# Pairing with strands beside a greasy helix: a glycosyltransferase surface

The target is a family 2 glycosyltransferase protein from Eubacteriales, possibly one domain of it; enzymes of this family transfer sugars from activated donors. The site poses a mixed chemical problem. Its exposed strands have backbone groups that need hydrogen-bonding partners, its strands and helices carry oily side chains that favor company of their own kind, and polar and charged residues sit close by. A binder must satisfy all three at once.

Structures and outcomes here are computed, not measured: each effect on binding is read from how a structure prediction model scores the interface. Whether any of these designs binds in reality is unknown.

Target sequence: MKPLISVIVPIYKVEKYLAICVDSLLRQSYGNLEVILVDDGSPDECPAICDKYQNKDNRIKVIHKKNGGLSDARNVGLDIAQGEYVAFVDSDDFVDEDYIYKLYNALQQNRTSIAVCGSNMCDSG

Starting binder sequence: VARRFASPSIELADGTLWSALIPRRLRLDPREGERVRIAFIDPDTGEVTRVTATIYLPDDDPDTLYFFDENGNPLAAIRSDDRR

Predicted starting complex, target first:
Amino acid sequence: MKPLISVIVPIYKVEKYLAICVDSLLRQSYGNLEVILVDDGSPDECPAICDKYQNKDNRIKVIHKKNGGLSDARNVGLDIAQGEYVAFVDSDDFVDEDYIYKLYNALQQNRTSIAVCGSNMCDSG
Amino acid sequence: VARRFASPSIELADGTLWSALIPRRLRLDPREGERVRIAFIDPDTGEVTRVTATIYLPDDDPDTLYFFDENGNPLAAIRSDDRR
Repeated sequence: MKPLISVIVPIYKVEKYLAICVDSLLRQSYGNLEVILVDDGSPDECPAICDKYQNKDNRIKVIHKKNGGLSDARNVGLDIAQGEYVAFVDSDDFVDEDYIYKLYNALQQNRTSIAVCGSNMCDSG
Repeated sequence: VARRFASPSIELADGTLWSALIPRRLRLDPREGERVRIAFIDPDTGEVTRVTATIYLPDDDPDTLYFFDENGNPLAAIRSDDRR
């Protein structure tokens, strides 16, 4: 049985990258996810993109808030997160298909509380 | 890490930022002098190194949590660099 993992994505002015980021999260081999998209009052197409994803996949949760900075957006996402574990993914990055699985597997196999991976797999295109 | 945010990333001692999977409870209330175990994943090979670390919150820098290995060497820091 795999625990729920919350992935929190703060979003501001990233309309060119957002779909790539969210798609990478939805195609994770680790499927028991909630993906929390926190729209920090983005003035571009990001709010509409977020709503489209929420209608498309029930693992998506969207919060629209007044602009307050990415730290505030992350805390808003964390306040509603239900997962046993959390990860933060920047909205201008994307992750490999097994990214969450590798982190979780490392955690379980090594009986650790935290798993860390370098960011060379997360660079935005 | 204060009530303003949990932690966006773990910053290594060399300033490199890494993606992390963190227990939700740990991020809500930083703890003084707490021992944690960390799995470091090599992004190129997938190999995992396990390290026991102690969280340290210095008296003169309450916004930074420091992680040290069992030999006392610095491993990582979590800073509130996007605090306002």

In the starting model, binder strands 2 and 3 pair with target strands. Ser19 and Leu21 pair through their backbones with the target's Cys117 and Ala115, while Ala39 and Ile41 pair with its Ile114 and Val116. This binder is the first parent sequence.

## The paired strands and their neighbors

What happens with Ile41→Leu and Arg50→Leu together? In the parent sequence, Ile41 on strand 3 packs against the target's Leu103, Ala106 and Cys117. Arg50 on strand 4 packs on Asn110 and Thr112, and its side chain hydrogen-bonds to the backbone of Asn110.

Predicted affinity is essentially unchanged, so the parent sequence stays. Leu41 keeps its backbone pairing with Val116 and packs on Cys117 and Met121, while Leu50 keeps only its packing on Asn110. The oily contact gained at Met121 may offset some of what is lost.

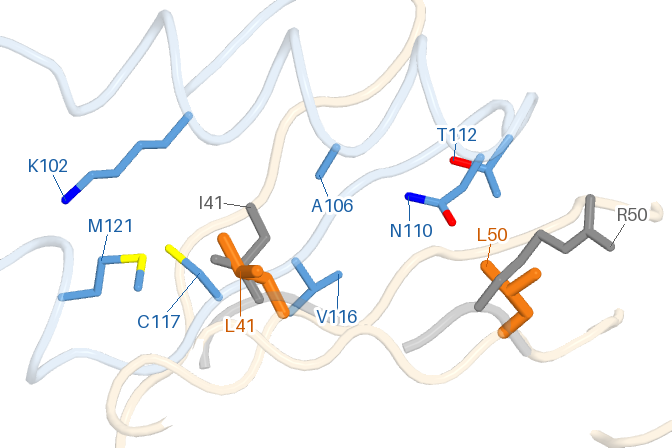
Ile41→Leu and Arg50→Leu, with the old side chains gray, the new ones orange and target residues including Ala106, Asn110 and Cys117 blue. These views use one predicted model apiece and draw its polar contacts as dashes; the text counts only contacts that most of the models share.

Now take Trp18→Ile with Ile22→Trp, both on strand 2. Trp18 lies across the target's Val116, Cys117 and Gly118; Ile22 pairs through its backbone with Val86. How does moving the large aromatic ring along the strand affect the prediction?

The model sees no real difference, and neither substitution is carried forward. Ile18 still packs on Val116, and Trp22 keeps the backbone pairing while adding contact with Ile114. Both side chains remain hydrophobic, which probably suits these oily neighbors.

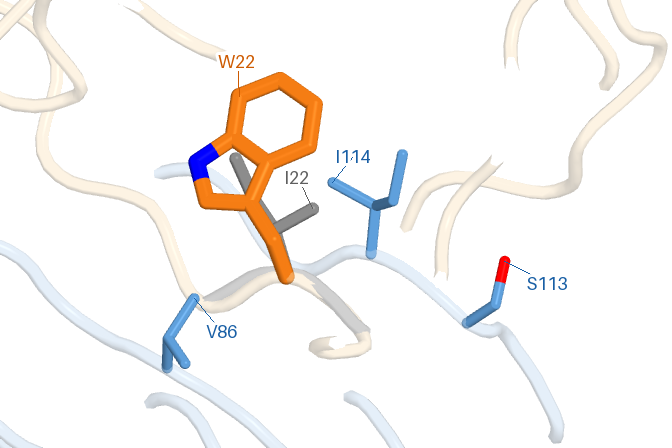
Ile22→Trp beside the target's Val86, Ser113 and Ile114.

## The N-terminal loop, strand 2 and helix 1

Consider Arg4→Glu with Leu21→Phe. Arg4, in the N-terminal loop, only grazes the target's Asn75. Leu21 is far more engaged, packing among Ile5, Tyr85, Leu103, Tyr104 and Leu107. Does this candidate look stronger or weaker?

It is a poorer predicted binder, and the parent sequence is kept. The model does not settle on a trustworthy placement, so the new contacts cannot be read. The larger Phe may fit less well among these side chains, but the charge reversal at position 4 is an equally open explanation.

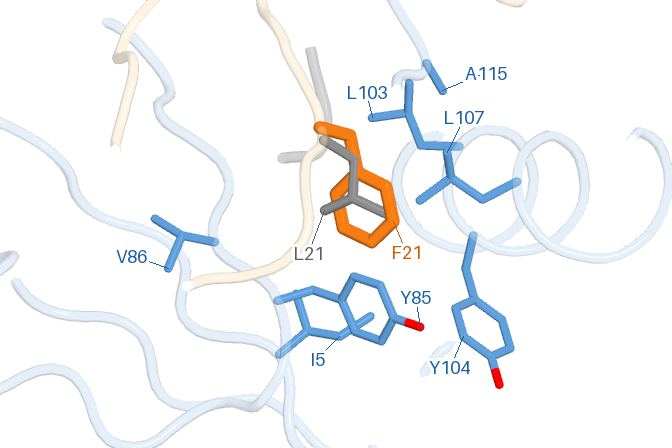
Leu21→Phe near the target's Ile5, Tyr85, Leu103, Tyr104 and Leu107.

Suppose Leu21→Phe is instead combined with Arg27→Glu. Leu21 has the same oily surroundings as before, and Arg27, on helix 1, makes no steady contact with the target. What does the model say?

The pair is predicted to impair binding, so neither substitution is kept. Again the binder has no dependable placement. Phe21 is common to both weaker candidates, which makes it a suspect, though each time it had a partner.

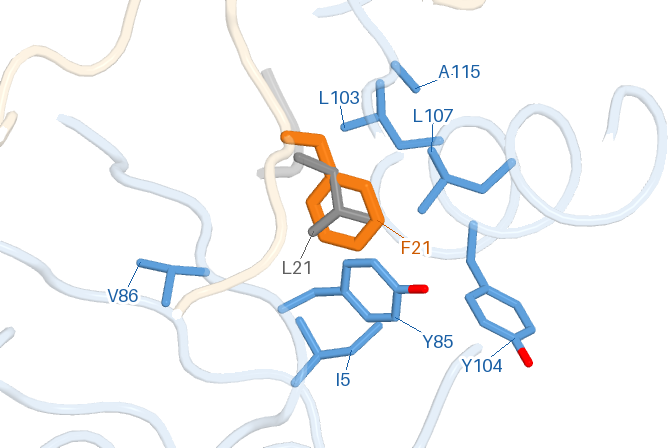
Leu21→Phe, paired here with a change at position 27, near the target's Tyr85, Leu103, Tyr104 and Leu107.

What of Arg24→Leu with Ile38→His? Arg24, at the helix 1 end of the interface, packs on the target's Ala81, Gln82 and Val86, and its side chain hydrogen-bonds to the backbone of Gly83. Ile38, on strand 3, packs on Ile114.

Predicted affinity falls, and the parent sequence remains in place. With no reliable pose, the contacts offer no detailed account. Leu cannot make Arg24's side-chain hydrogen bond, and His is more polar than the Ile it replaces; either could contribute.

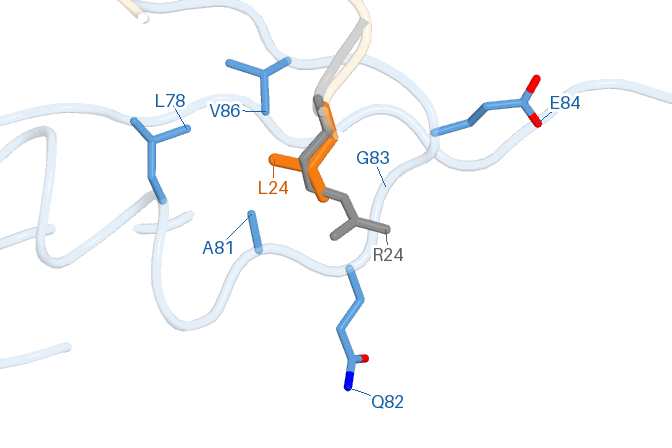
Arg24→Leu facing the target's Ala81, Gln82, Gly83, Glu84 and Val86.

Next, Arg4→Met and Arg27→Leu replace two positive charges with oily side chains. In the parent sequence, Arg4 still only grazes Asn75 and Arg27 still lacks a steady partner. Which way does the prediction move?

Predicted affinity rises by a large margin, and both substitutions enter the new parent sequence. Leu27 now packs on the target's Leu78, Val86 and Phe88, whereas Met4 makes only slight contact with Asp93 and Phe94. The gain plausibly owes much to an oily side chain meeting an oily patch at position 27, although the pair was not separated.

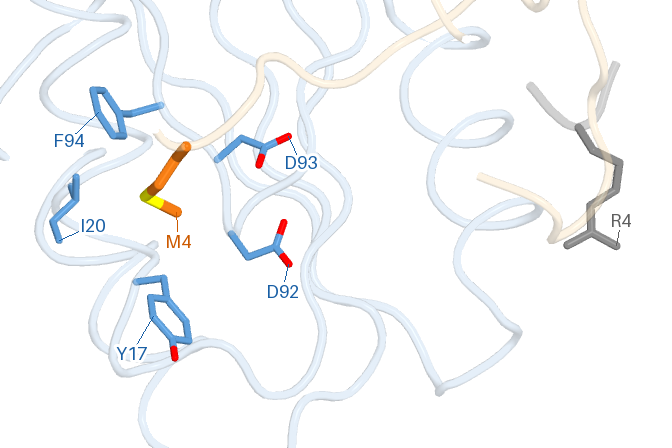
Arg4→Met near the target's Tyr17, Ile20, Asp92, Asp93 and Phe94, with the old binder laid onto the new pose.

With Leu27 in place, consider Met4→Arg, which restores the original residue, alongside Phe40→Met. Met4 has only its slight contacts with Asp93 and Phe94; Phe40, on strand 3, packs on Val116. Is this candidate more or less likely to bind?

More likely, by the model, and it becomes the parent sequence, carrying Arg4, Leu27 and Met40. Arg4 now forms a salt bridge with the target's Asp79, and nearby Ala6 gains packing on Arg74, Asn75 and Phe88. Met40 still packs on Val116. Opposite charges pairing at position 4 offer a likely reason, but the contribution of Met40 is not isolated.

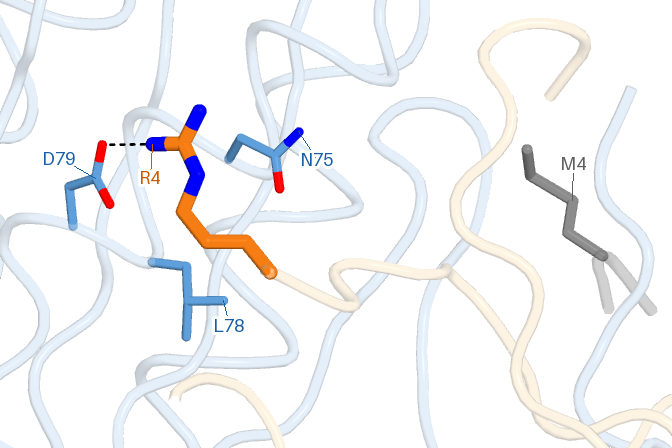
Met4→Arg near the target's Asn75, Leu78 and Asp79, with the old binder laid onto the new pose.

## The Asp79 contact and the strand surface

What follows from Arg4→Tyr and Trp18→Tyr? Arg4 holds the salt bridge with Asp79, and Trp18 covers the target's Val116, Cys117 and Gly118.

This candidate is predicted to bind less well than the parent sequence, which is retained. Tyr18 packs on the same three residues as Trp18, while Tyr4 barely meets Asn75. Losing the charge pairing with Asp79 is therefore the more visible difference, though the two substitutions were tested together.

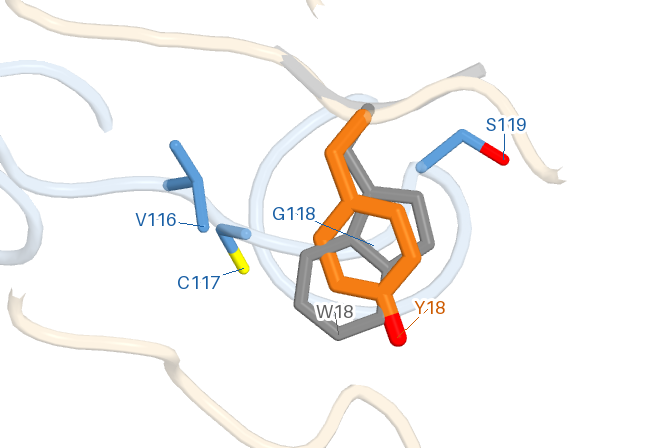
Trp18→Tyr near the target's Val116, Cys117, Gly118 and Ser119.

Leu21→Phe returns, now with Pro23→Glu and on the improved parent sequence. Leu21 packs on Ile5, Tyr85, Leu103 and Tyr104; Pro23 packs on Tyr85 and Ser113. Does the new background alter the verdict?

Predicted affinity is lower again, and both residues stay as they were. This time the pose is readable, and Phe21 actually touches more of the target, adding Leu107 and Ala115. Glu23 adds hydrogen bonds to Ser113. Some packing by Ser19, Val36 and Val48 disappears, but the contacts do not clearly explain the decline.

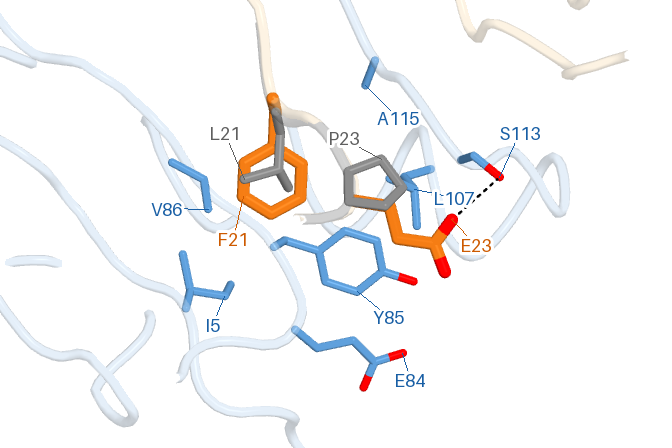
Leu21→Phe and Pro23→Glu near the target's Tyr85, Leu107, Ser113 and Ala115.

How does the interface respond to Arg24→Asn with Ala39→Val? Arg24 combines its packing on Ala81, Gln82 and Val86 with a side-chain hydrogen bond to the Gly83 backbone. Ala39, in the middle of strand 3, packs on the target's Ala106, Thr112 and Ala115.

The model rates it a poorer predicted binder, so the parent sequence stands. Asn24 hydrogen-bonds to the backbones of Ala81 and Gly83 but packs only on Val86. Val39 keeps the old contacts and adds Asn110. The shorter reach of Asn may cost useful packing, though extra bulk at position 39 could also matter.

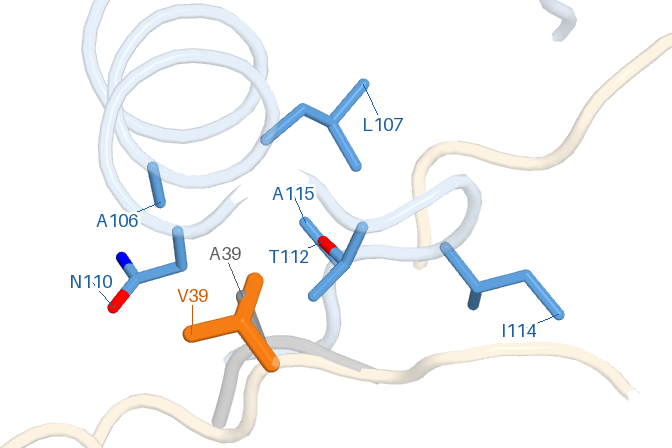
Ala39→Val near the target's Ala106, Leu107, Asn110, Thr112 and Ala115.

## Around the small residue of strand 3

Now put a ring at the same strand position: Ala39→Phe, with Ser80→Pro. Ala39 sits against Ala106, Thr112 and Ala115, and Ser80, near the binder's C-terminus, only brushes Ser71. Where does this leave the prediction?

Below the parent sequence, which is not replaced. Phe39 packs on Ala106, Leu107, Asn110 and Ser113 but no longer on Thr112 or Ala115, and neighboring Arg37 loses its backbone pairing with Ser113. The ring may be too bulky for this spot. Pro80 has no steady contact, and its own effect is unknown.

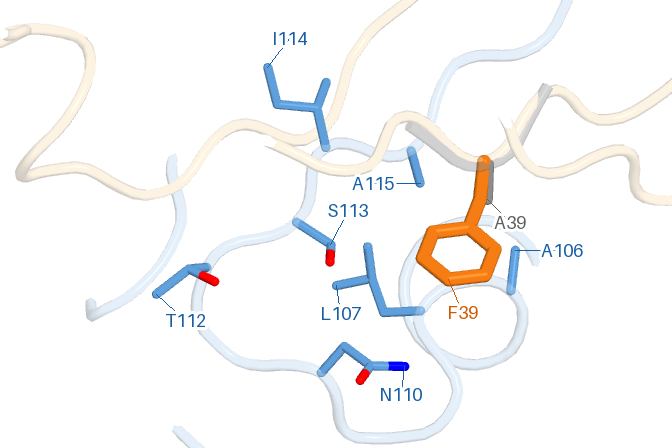
Ala39→Phe near the target's Ala106, Leu107, Asn110, Ser113 and Ala115.

Trp18→Arg and Pro43→Asp bring polarity to the end of the interface where Trp18 packs on Val116, Cys117 and Gly118, and Pro43 packs on Gly118 and Asn120. What is the effect?

By the model, it neither helps nor harms appreciably; the parent sequence continues. Arg18 packs only on Cys117, but the Asp43 side chain hydrogen-bonds to the backbone of Gly118. That polar contact may compensate for some of the lost packing.

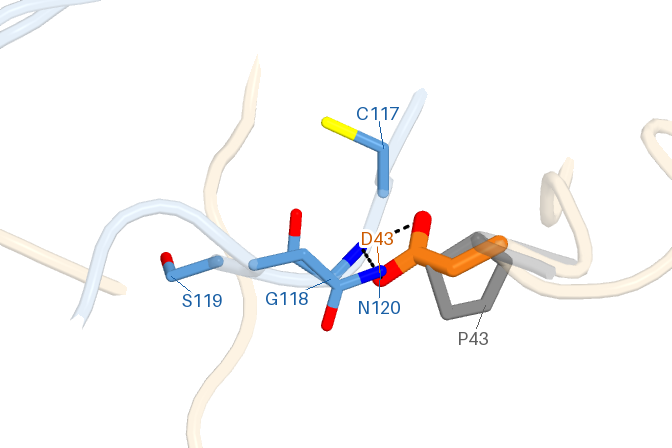
Pro43→Asp near the target's Cys117, Gly118, Ser119 and Asn120.

Turn to Leu28→Asn and Phe67→Tyr. Leu28, on helix 1, packs on the target's Leu78. Phe67, on strand 5, packs on Ile114. What do two more polar side chains do here?

Predicted affinity drops by a large margin, and neither substitution is adopted. Asn28 hardly reaches Leu78, while Tyr67 still packs on Ile114. A polar side chain is a poor match for oily Leu78, which makes position 28 a reasonable suspect, but Tyr67 cannot be cleared.

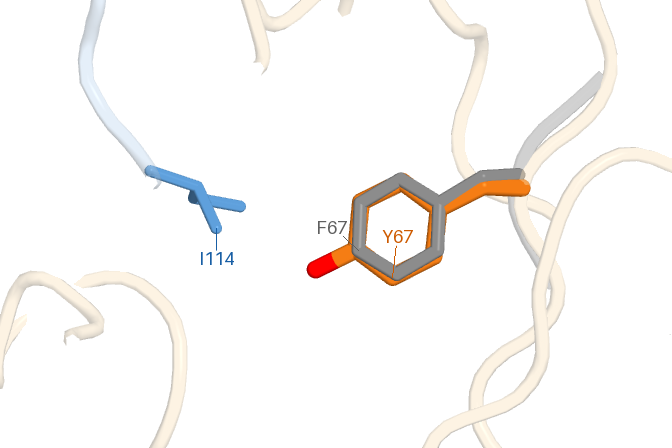
Phe67→Tyr beside the target's Ile114.

Trp18→Arg appears again, this time with Ala39→Ser. The Trp packs on Val116, Cys117 and Gly118, and Ala39 on Ala106, Thr112 and Ala115. Can you predict the result from the earlier changes at these positions?

The two candidates are rated about equal, so the parent sequence is kept. Arg18 retains all three of Trp18's packing partners. Ser39 keeps those of Ala39 and adds side-chain hydrogen bonds to Thr112 and the Ala106 backbone. Ser is nearly as small as Ala, which may be why position 39 accepts it.

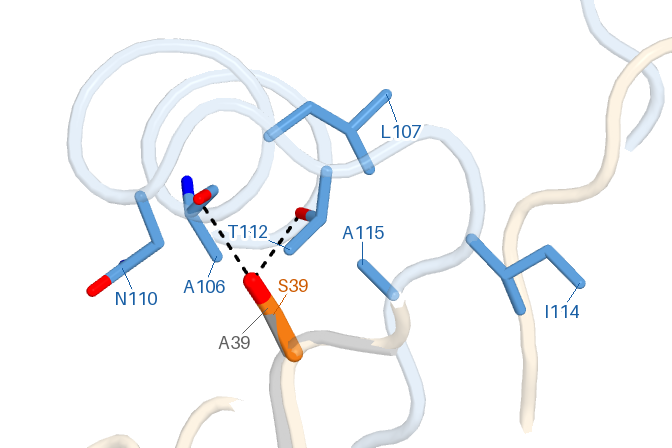
Ala39→Ser near the target's Ala106, Asn110, Thr112, Ile114 and Ala115.

## Oily contacts along both strands

What if the oily side chains are only resized, with Ala20→Val and Ile41→Val? Ala20, on strand 2, makes glancing contact with Val86, Ala87, Ala115 and Val116. Ile41 packs on Leu103, Ala106 and Cys117.

No meaningful shift is predicted, and the parent sequence remains. Val20 packs on Val116; Val41 keeps its backbone pairing and its contact with Cys117 but gives up Leu103 and Ala106. Both positions stay hydrophobic, which may be enough here.

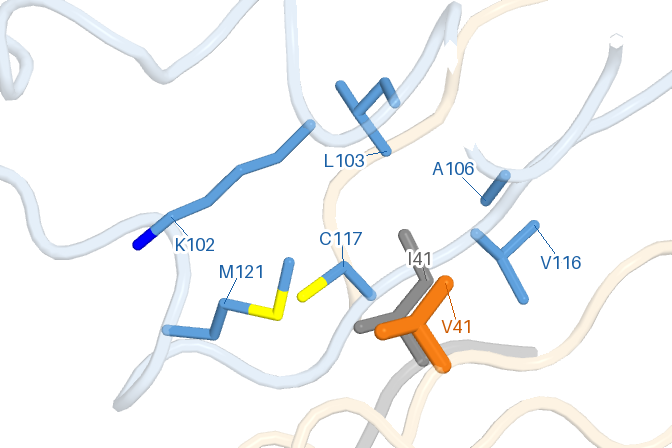
Ile41→Val near the target's Leu103, Ala106, Val116, Cys117 and Met121.

Leu26→Lys and Ile38→Leu both involve the target's Ile114. Leu26 reaches it from helix 1, and Ile38 packs on it and on Val116 from strand 3. How does the pair fare?

It is less likely to bind, by the model, and the parent sequence is unchanged. Lys26 has no steady target contact, and Leu38 keeps Ile114 but loses Val116. Replacing an oily residue with a charged one beside Ile114 is a plausible cause, though Leu38 may add to it.

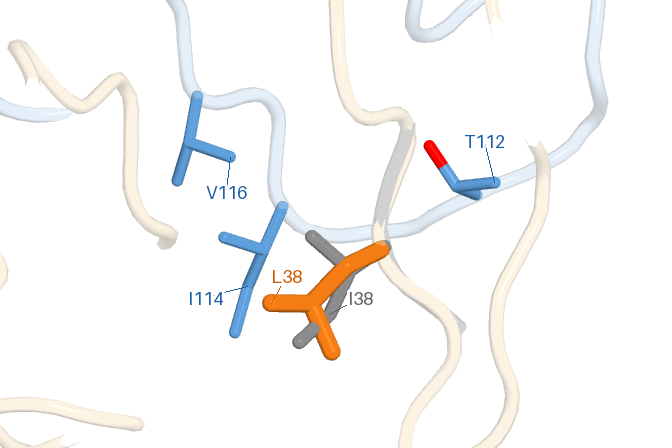
Ile38→Leu near the target's Thr112, Ile114 and Val116.

Position 21 can also be changed without adding a ring: Leu21→Ile, here with Pro43→Gly. Leu21 packs on Ile5, Tyr85, Leu103 and Tyr104, and Pro43 on Gly118 and Asn120. Is the outcome the same as with Phe?

No: predicted affinity holds level, although the parent sequence is still retained. Ile21 packs on Leu103, Tyr104 and Leu107, and Gly43 pairs through its backbone with Met121. Ile matches Leu in size and oiliness, which probably helps it fit.

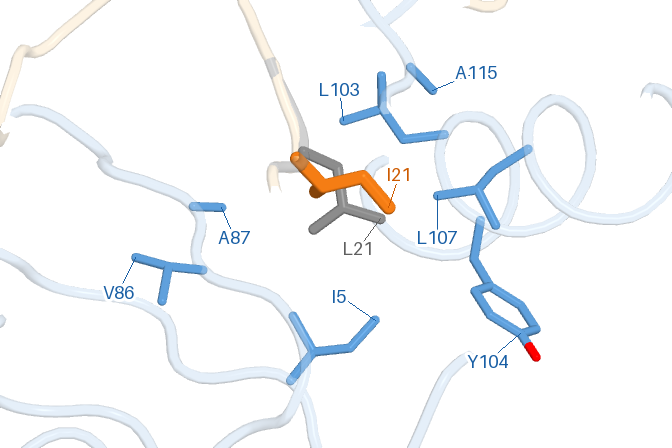
Leu21→Ile near the target's Ile5, Leu103, Tyr104, Leu107 and Ala115.

Finally, weigh Arg4→Asn with Ala39→Tyr. Arg4 forms the salt bridge with Asp79, and Ala39 packs on Ala106, Thr112 and Ala115. Do new hydrogen bonds make up for what is replaced?

Not in this model: the candidate is predicted to impair binding, and the parent sequence stands. Asn4 hydrogen-bonds to Asn75, and Tyr39 to Asn110, but the salt bridge is gone, as is the packing of residue 39 on Thr112 and Ala115. Lost charge pairing and added bulk are both likely contributors.

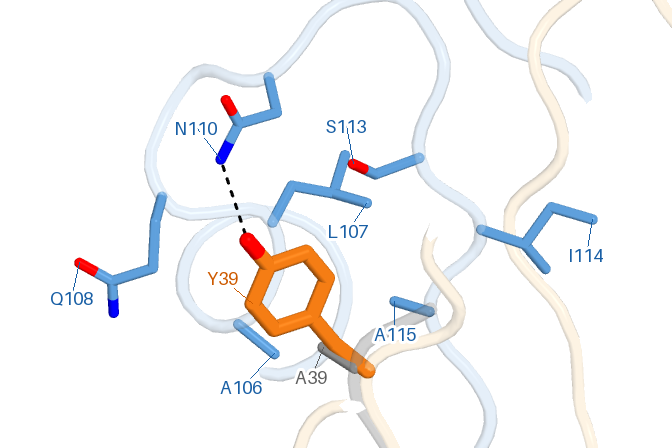
Ala39→Tyr near the target's Ala106, Leu107, Asn110, Ser113 and Ala115.

## The whole interface

The best design overall is the parent sequence with Arg4, Leu27 and Met40. It differs from the starting binder only by Arg27→Leu and Phe40→Met, and its predicted affinity is far higher.

Best binder sequence: VARRFASPSIELADGTLWSALIPRRLLLDPREGERVRIAMIDPDTGEVTRVTATIYLPDDDPDTLYFFDENGNPLAAIRSDDRR

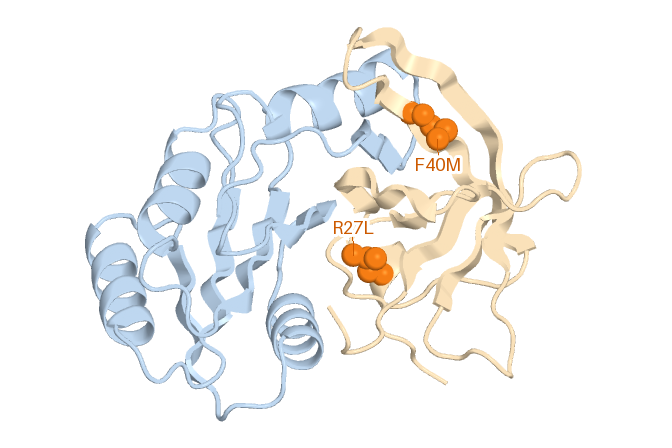
The whole complex, with the target pale blue, the binder pale orange and the side chains that differ from the start shown as orange spheres.

## What this target wants from a binder

The predictions favor two binder strands that pair with the target's backbone, backed by an oily helix face. On helix 1, Leu27 meets Leu78, Val86 and Phe88, Leu28 meets Leu78, and Leu26 meets Ile114. Polar or charged replacements at these positions appear only in weaker candidates, always with a partner substitution.

Position 21 suits a medium-sized oily residue: Leu and Ile score alike, while Phe occurs in three weaker pairs. Position 39 seems to want a small one. Ala and Ser are both accepted, whereas Val, Phe and Tyr each belong to a weaker pair. Ile38 is best left alone, since both His and Leu accompany losses, though neither was tested by itself.

Two arginines look worth keeping. Arg4 can pair with Asp79, and Glu, Tyr and Asn there all coincide with weaker predictions; Met appeared in an improved candidate, but the later one with Arg restored did better. Arg24 combines packing with a hydrogen bond to the Gly83 backbone, and neither Leu nor Asn replaces it successfully in the pairs tried.

Other positions are more forgiving. Position 18 takes Ile or Arg without a clear change, position 41 takes Leu or Val, and position 43 takes Asp or Gly. The main things to avoid are polarity against the oily helix contacts, bulk at position 39 and loss of the charge pairing with Asp79. More contacts alone are no guarantee: Phe21 touches more of the target and still scores worse.